Interviewer: What is the target, and where does the binder sit on it?

Designer: It is a response regulator from Achromobacter, possibly just one domain of it. A nanobody covers a mostly helical patch and the adjoining loops, where exposed hydrophobic side chains lie among charged ones. All structures here are computed, so every effect on binding is a prediction rather than a measurement.

Interviewer: The target sequence is: MTDQPLTQCKPTAVLVVEDDETARWLIAELLDQAGYLVSQAGNADEALRCLRDHADIRAIITDIEMPGTMNGFEMALQVKAERPHLVFMITSGRRCHGAHQLPIGMVFGLKPWAPDDMLAILGSLLLGSPAQS

The starting nanobody, numbered sequentially rather than by an antibody scheme, is: QVQLVESGGGLVQAGGSLRLSCAASGITSSIYFMGWYRQAPGKERELVAGILIATGSTYYADSVKGRFTISRDNAKNTVYLQMNSLKPEDTAVYYCAAVTSSDLSFKYWGQGTQVTVSS

Predicted structure:
Amino acid sequence: MTDQPLTQCKPTAVLVVEDDETARWLIAELLDQAGYLVSQAGNADEALRCLRDHADIRAIITDIEMPGTMNGFEMALQVKAERPHLVFMITSGRRCHGAHQLPIGMVFGLKPWAPDDMLAILGSLLLGSPAQS
Amino acid sequence: QVQLVESGGGLVQAGGSLRLSCAASGITSSIYFMGWYRQAPGKERELVAGILIATGSTYYADSVKGRFTISRDNAKNTVYLQMNSLKPEDTAVYYCAAVTSSDLSFKYWGQGTQVTVSS
Repeated sequence: MTDQPLTQCKPTAVLVVEDDETARWLIAELLDQAGYLVSQAGNADEALRCLRDHADIRAIITDIEMPGTMNGFEMALQVKAERPHLVFMITSGRRCHGAHQLPIGMVFGLKPWAPDDMLAILGSLLLGSPAQS
Repeated sequence: QVQLVESGGGLVQAGGSLRLSCAASGITSSIYFMGWYRQAPGKERELVAGILIATGSTYYADSVKGRFTISRDNAKNTVYLQMNSLKPEDTAVYYCAAVTSSDLSFKYWGQGTQVTVSS
């Protein structure tokens, strides 16, 4: 429990990109309760719009398979090229494809996700090391 | 394993109310989320309302905000959907769903209960 009635901490901003309404809301609530500032998108086009509108986003959790003009992996690579400091957790229901070629700050995570595992991986990414995980 | 049993569906006039119930059984201590989906003929199943079991945080689709209320009775492992000011477009099969803390991407489903709103 934190005791910070007068402290002005700027919570880390995270974007959740997920086409499943329940999963999207659950992940957003989990992150919100952990103290993150959370934005949500249901596809890559919405995610890109959100990133243009919110320059302070530091991390993106995205499903690899989603409807739209590009999949989550393609979107992540495009965004990482433009904003290299962003970190990415790319979730997949199957074994990772191309994981050995991921840029620093980007990891694959295999579904299913328990809440504590998701929080731990995100925390590691934000500390700059899971780039290596 | 989680098993879900819905009840409370039926026929109601537009403007009326219904209350749906969903009782969970099995390994209920692992339930993280319970919610309601609905599916009208020819349409995809959509999330209508949901609740986090431990905290009581709620979700509502825009189409039902202010008319529907989800609530829980943790002692009975049951969630309720109070549906007020019903419209013909609310006509659908309503399904209870549950998500456990072991896999946020997997849903357990109930059998569904028909709600029909006559004009």

What happens with Val99 to Ile in the binder's CDR3?

Designer: Val99 rests against target Leu26. Computed binding stays about level with the template, meaning the best design so far, and the edit is dropped. Isoleucine meets the same leucine, so its extra carbon seems to add little.

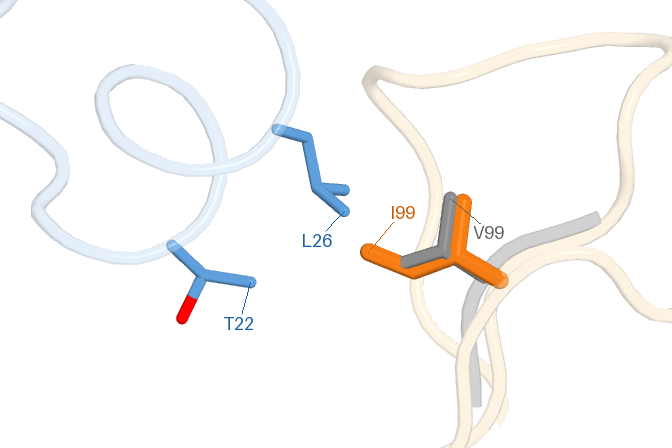
Val99 to Ile beside target Thr22 and Leu26, with the old side chain gray, the new one orange and target residues blue. Only one of the repeated predictions is pictured each time, with dashes for its possible hydrogen bonds; the description keeps to bonds found in a majority of the models.

Interviewer: What about Tyr59 to Ile with Ser105 to Tyr?

Designer: Tyr59 in CDR2 lies against target Trp25, and Ser105 in CDR3 against target Lys111. The pair is predicted to improve binding, and this mutant becomes the template. Ile59 keeps the Trp25 contact. Tyr105 touches target Ala23, Lys111 and Trp113 and hydrogen-bonds to Thr91, while binder Leu104 gains target Met118. The ring may fill space that serine leaves open, but neither edit is tested alone.

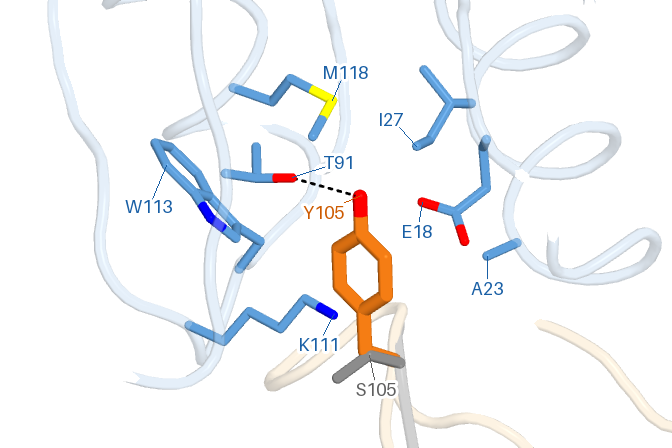
Ser105 to Tyr among target residues including Ala23, Thr91, Lys111 and Trp113.

Interviewer: And Thr58 to Ile?

Designer: This CDR2 threonine only grazes target Trp25. The model sees no real change, so the template stands. Isoleucine is just as peripheral, although binder Leu52 picks up target Leu26.

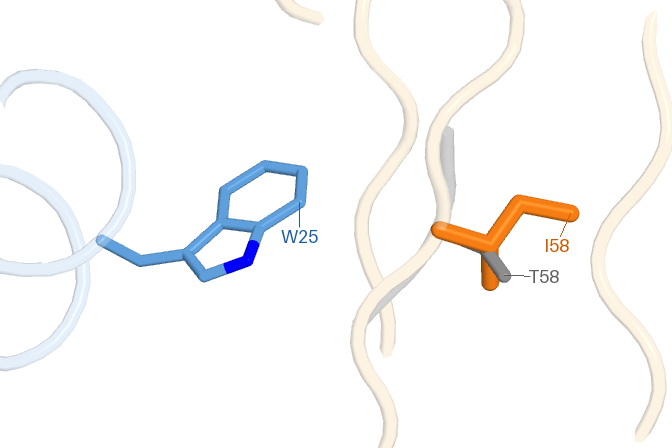
Thr58 to Ile near target Trp25.

Interviewer: How about Ser57 to Gly, Ser102 to Gly and Leu104 to Tyr?

Designer: Ser57 brushes target Trp25 and Glu29, and Ser102 skims the target loop from Pro112 to Ala114. Leu104 makes a backbone-to-backbone hydrogen bond with target Trp113 and touches Pro115 and Met118. Computed binding goes down sharply, and the mutant is discarded. The model cannot place it reliably, so its contacts are unknown. Tyrosine may crowd the site, or the glycines may loosen their loops.

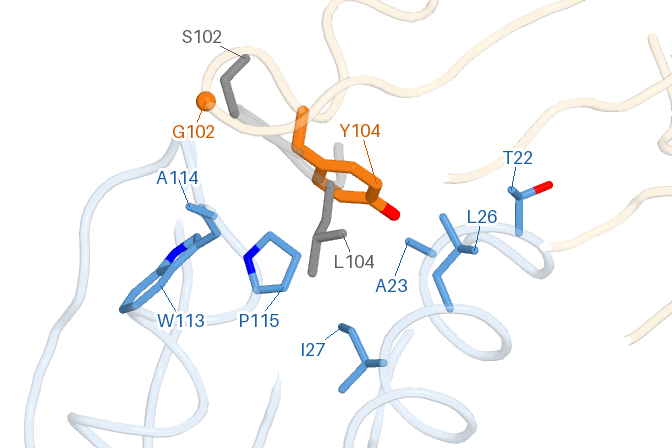
Leu104 to Tyr and Ser102 to Gly, laid onto the template's pose near target Leu26, Trp113 and Pro115.

Interviewer: What does Asp103 to Leu do?

Designer: Asp103 in CDR3 touches target Pro112 and hydrogen-bonds to the backbone of Trp113. The edit is predicted to destabilize the complex severely, so aspartate stays. No dependable binding arrangement emerges. A leucine side chain cannot form hydrogen bonds, which probably costs CDR3 an anchor.

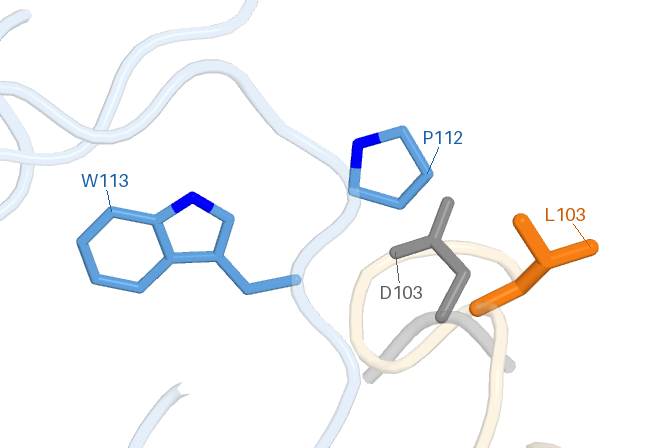
Asp103 to Leu beside target Pro112 and Trp113.

Interviewer: And Lys107 to Gln?

Designer: Lys107 in CDR3 forms a salt bridge with target Asp20 and leans on Thr22. By the model, the mutant is less likely to bind, and lysine is retained. Glutamine still hydrogen-bonds to Asp20, and binder Tyr105 gains contacts, but these apparently cannot replace the charge pairing.

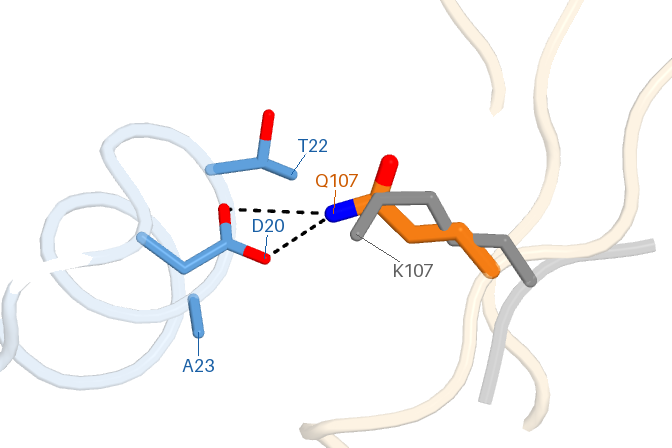
Lys107 to Gln near target Asp20, Thr22 and Ala23.

Interviewer: What comes of Leu52 to Tyr with Ile59 to Phe?

Designer: Both CDR2 residues touch target Trp25, and Leu52 also meets Glu29. The pair is predicted to impair binding and is set aside. The rings keep those contacts and Tyr52 adds target Leu26. However, binder Tyr32 loses Leu26, and binder Leu104 loses target Met118 and its backbone bond to Trp113. Added bulk in CDR2 may shift the other loops.

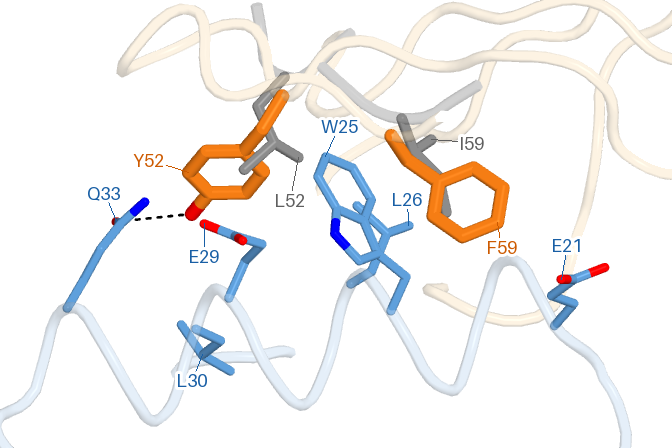
Leu52 to Tyr and Ile59 to Phe around target Trp25, Leu26 and Glu29.

Interviewer: What about Phe106 to Glu?

Designer: Phe106 in CDR3 has no lasting contact with the target. Computed binding goes up, and Glu106 joins the template. It makes no lasting contact either, but neighboring Tyr105 gains a hydrogen bond to target Glu18 and contacts with Ile27 and Thr91, while leaving Lys111. The effect may be indirect, through the loop's shape.

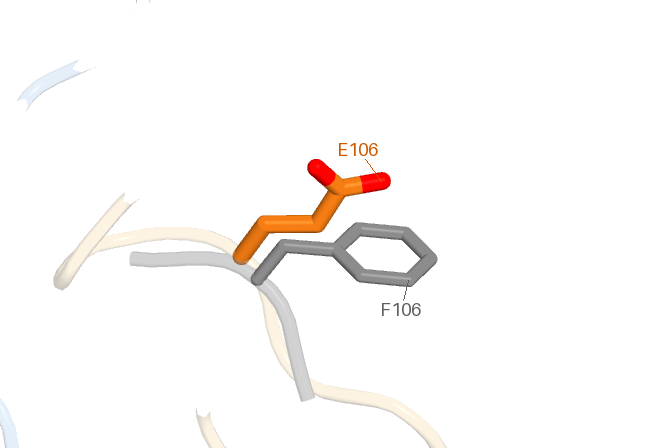
Phe106 to Glu, with no target residue close enough to be drawn.

Interviewer: And Thr58 to Arg?

Designer: Thr58 still sits at the fringe of target Trp25. Predicted binding is essentially unchanged, so threonine remains. Arginine, like isoleucine, hardly reaches the target, suggesting a tolerant position.

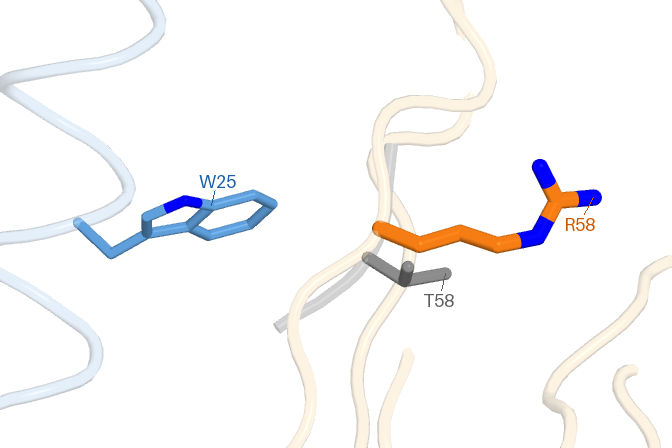
Thr58 to Arg near target Trp25.

Interviewer: How do Ile31 to Leu, Leu52 to Asn and Ala54 to Asn fare?

Designer: Ile31 in CDR1 and Ala54 in CDR2 make no consistent contact, while Leu52 lies against target Trp25 and Glu29. Together the edits are predicted to stabilize the complex, and all are carried forward. Asn52 touches Trp25 and Leu26 and hydrogen-bonds to Glu29. Binder Thr55 and Ser57 now also bond to Glu29, and Thr55 meets target Gln33, though Tyr105 loses its bond to Glu18. Polar partners plausibly suit the Glu29 carboxylate better than leucine does, but Leu31 and Asn54, still off the target, could contribute indirectly.

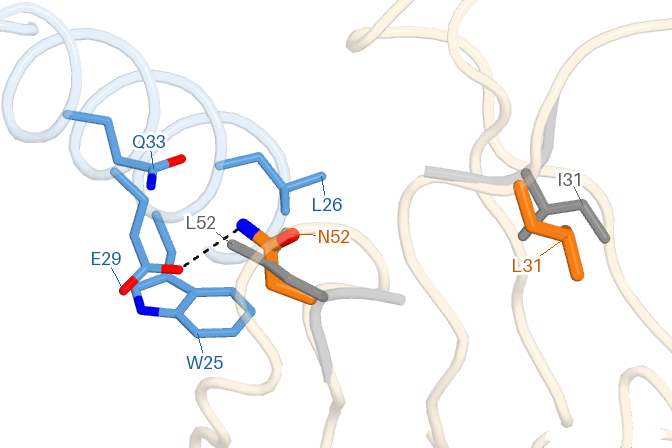
Leu52 to Asn and Ile31 to Leu, with target Trp25, Leu26, Glu29 and Gln33.

Interviewer: What about Tyr32 to Pro, Thr55 to Tyr and Leu104 to Met?

Designer: Tyr32 in CDR1 spans target Leu26 and Pro115. Thr55 bonds to Glu29 and touches Gln33, while Leu104 bonds to the Trp113 backbone and touches Pro115. Computed binding goes down, leaving the template as it is. Pro32 scarcely reaches Leu26, and Tyr55 keeps its neighbors without the hydrogen bond. Met104 gains hydrophobic contacts but loses the backbone bond, and a salt bridge the template has between binder Asp103 and target Lys111 disappears. The new packing seems not to repay these losses, though no single edit can be blamed.

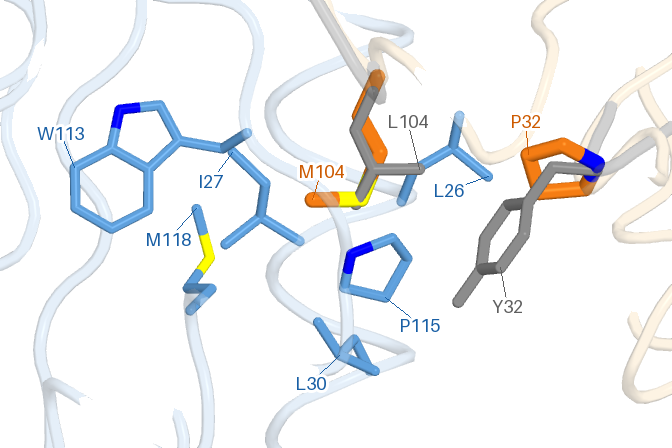
Leu104 to Met and Tyr32 to Pro near target Leu26, Trp113, Pro115 and Met118.

Interviewer: And Asn52 to Leu, Thr55 to Gly and Tyr105 to Ser?

Designer: Asn52 and Thr55 both bond to target Glu29, while Tyr105 bonds to Thr91 amid Glu18, Ala23, Ile27 and Trp113. The mutant is about as likely to bind, by the model, and is not adopted. Leu52 touches Trp25 and Glu29, Gly55 has no stable contact, and Ser105 meets Lys111 and Trp113. The Asp103 salt bridge is lost too. The contacts do not explain this tolerance, which cautions against crediting the earlier gains to Asn52 or Tyr105 alone.

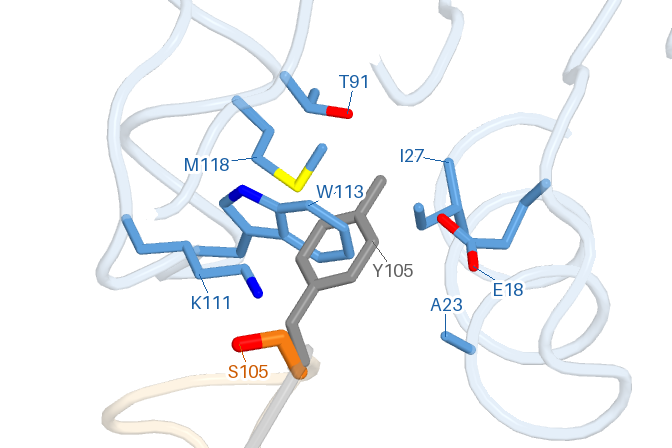
Tyr105 to Ser among target residues including Glu18, Thr91, Lys111 and Trp113.

Interviewer: What follows from Thr58 to Tyr with Asp103 to Arg?

Designer: Thr58 grazes target Trp25. Asp103 pairs with target Lys111, lies against Pro112 and Trp113, and bonds to the Trp113 backbone. These edits are predicted to impair binding, and neither is kept. Tyr58 stays marginal, Arg103 retains only Pro112, and binder Tyr105 loses its bond to Thr91. Arginine is the likelier cause, since it brings positive charge near a lysine, and leucine here also fares poorly.

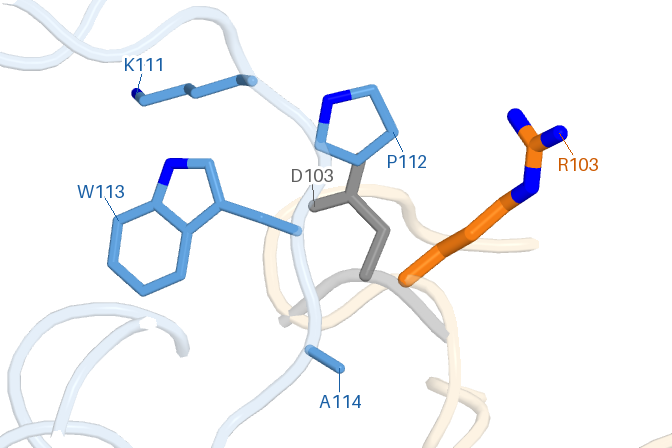
Asp103 to Arg beside target Lys111, Pro112, Trp113 and Ala114.

Interviewer: How about Ser101 to Asn?

Designer: Ser101 in CDR3 lightly brushes target Ala114 and Pro115. Computed binding holds steady, and serine stays. Asparagine makes the same glancing contacts, apparently adding nothing.

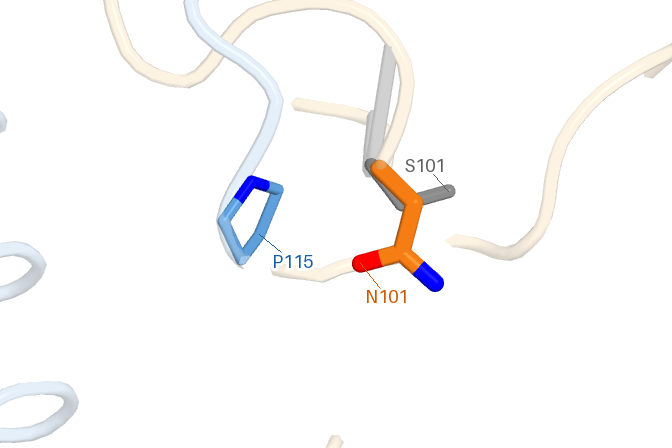
Ser101 to Asn near target Pro115.

Interviewer: And Ser101 to Leu?

Designer: Replacing that same lightly engaged serine with leucine is predicted to destabilize the complex, so the edit is dropped. Leu101 settles against target Pro115, but binder Asn52 loses Leu26 and Asp103 loses its salt bridge. Unlike asparagine, leucine may pull the loop toward the proline at a cost elsewhere.

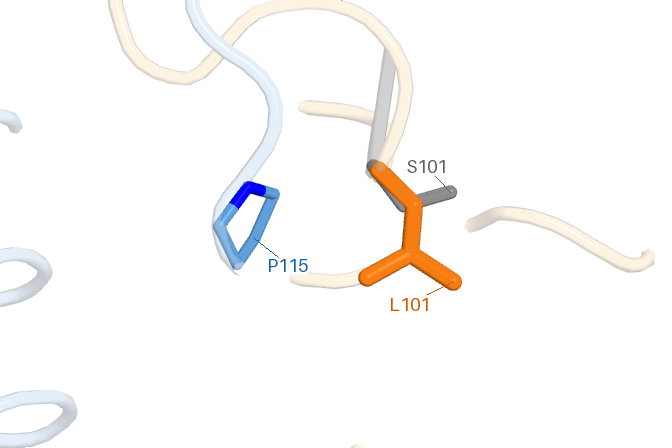
Ser101 to Leu near target Pro115.

Interviewer: Which design comes out best overall?

Designer: The one carrying Ile31 to Leu, Leu52 to Asn, Ala54 to Asn, Tyr59 to Ile, Ser105 to Tyr and Phe106 to Glu. Its predicted binding is far better than the starting nanobody's, and its interface is modeled with confidence.

Its sequence is: QVQLVESGGGLVQAGGSLRLSCAASGITSSLYFMGWYRQAPGKERELVAGININTGSTIYADSVKGRFTISRDNAKNTVYLQMNSLKPEDTAVYYCAAVTSSDLYEKYWGQGTQVTVSS

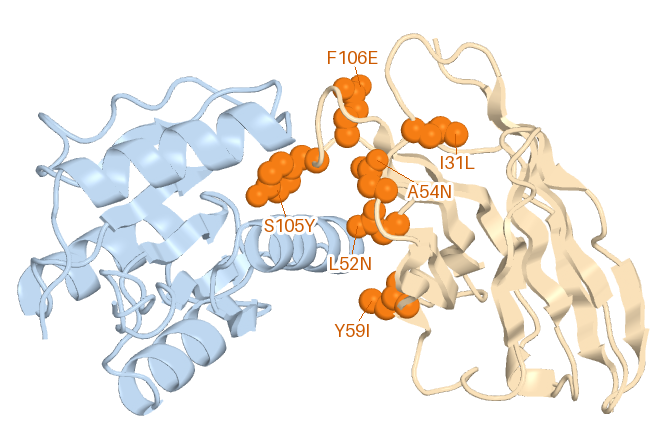
The whole final complex, with the target pale blue, the binder pale orange and side chains that differ from the start as orange spheres.

Interviewer: So what does this target want from a binder?

Designer: The predictions most clearly favor two charged CDR3 anchors: Asp103 for target Lys111 and the Trp113 backbone, and Lys107 for target Asp20. They also favor keeping Leu104, with its backbone bond to Trp113, and having glutamate rather than phenylalanine at 106.

In the modeled complex, binder Tyr32, Phe33, Ile59 and Val99 give aromatic and aliphatic cover to the target's Trp25 and Leu26 patch, while framework Tyr37 bonds to target Asp20 and Thr22. Small polar side chains at binder positions 52, 55 and 57 suit target Glu29, and Tyr105 reaches target Thr91, although 52, 55 and 105 can change together at little predicted cost.

Binder position 58 seems to offer little. The predictions argue against paired aromatics at 52 and 59, leucine at 101, and giving up CDR3's salt bridges or backbone hydrogen bonds for more hydrophobic contact.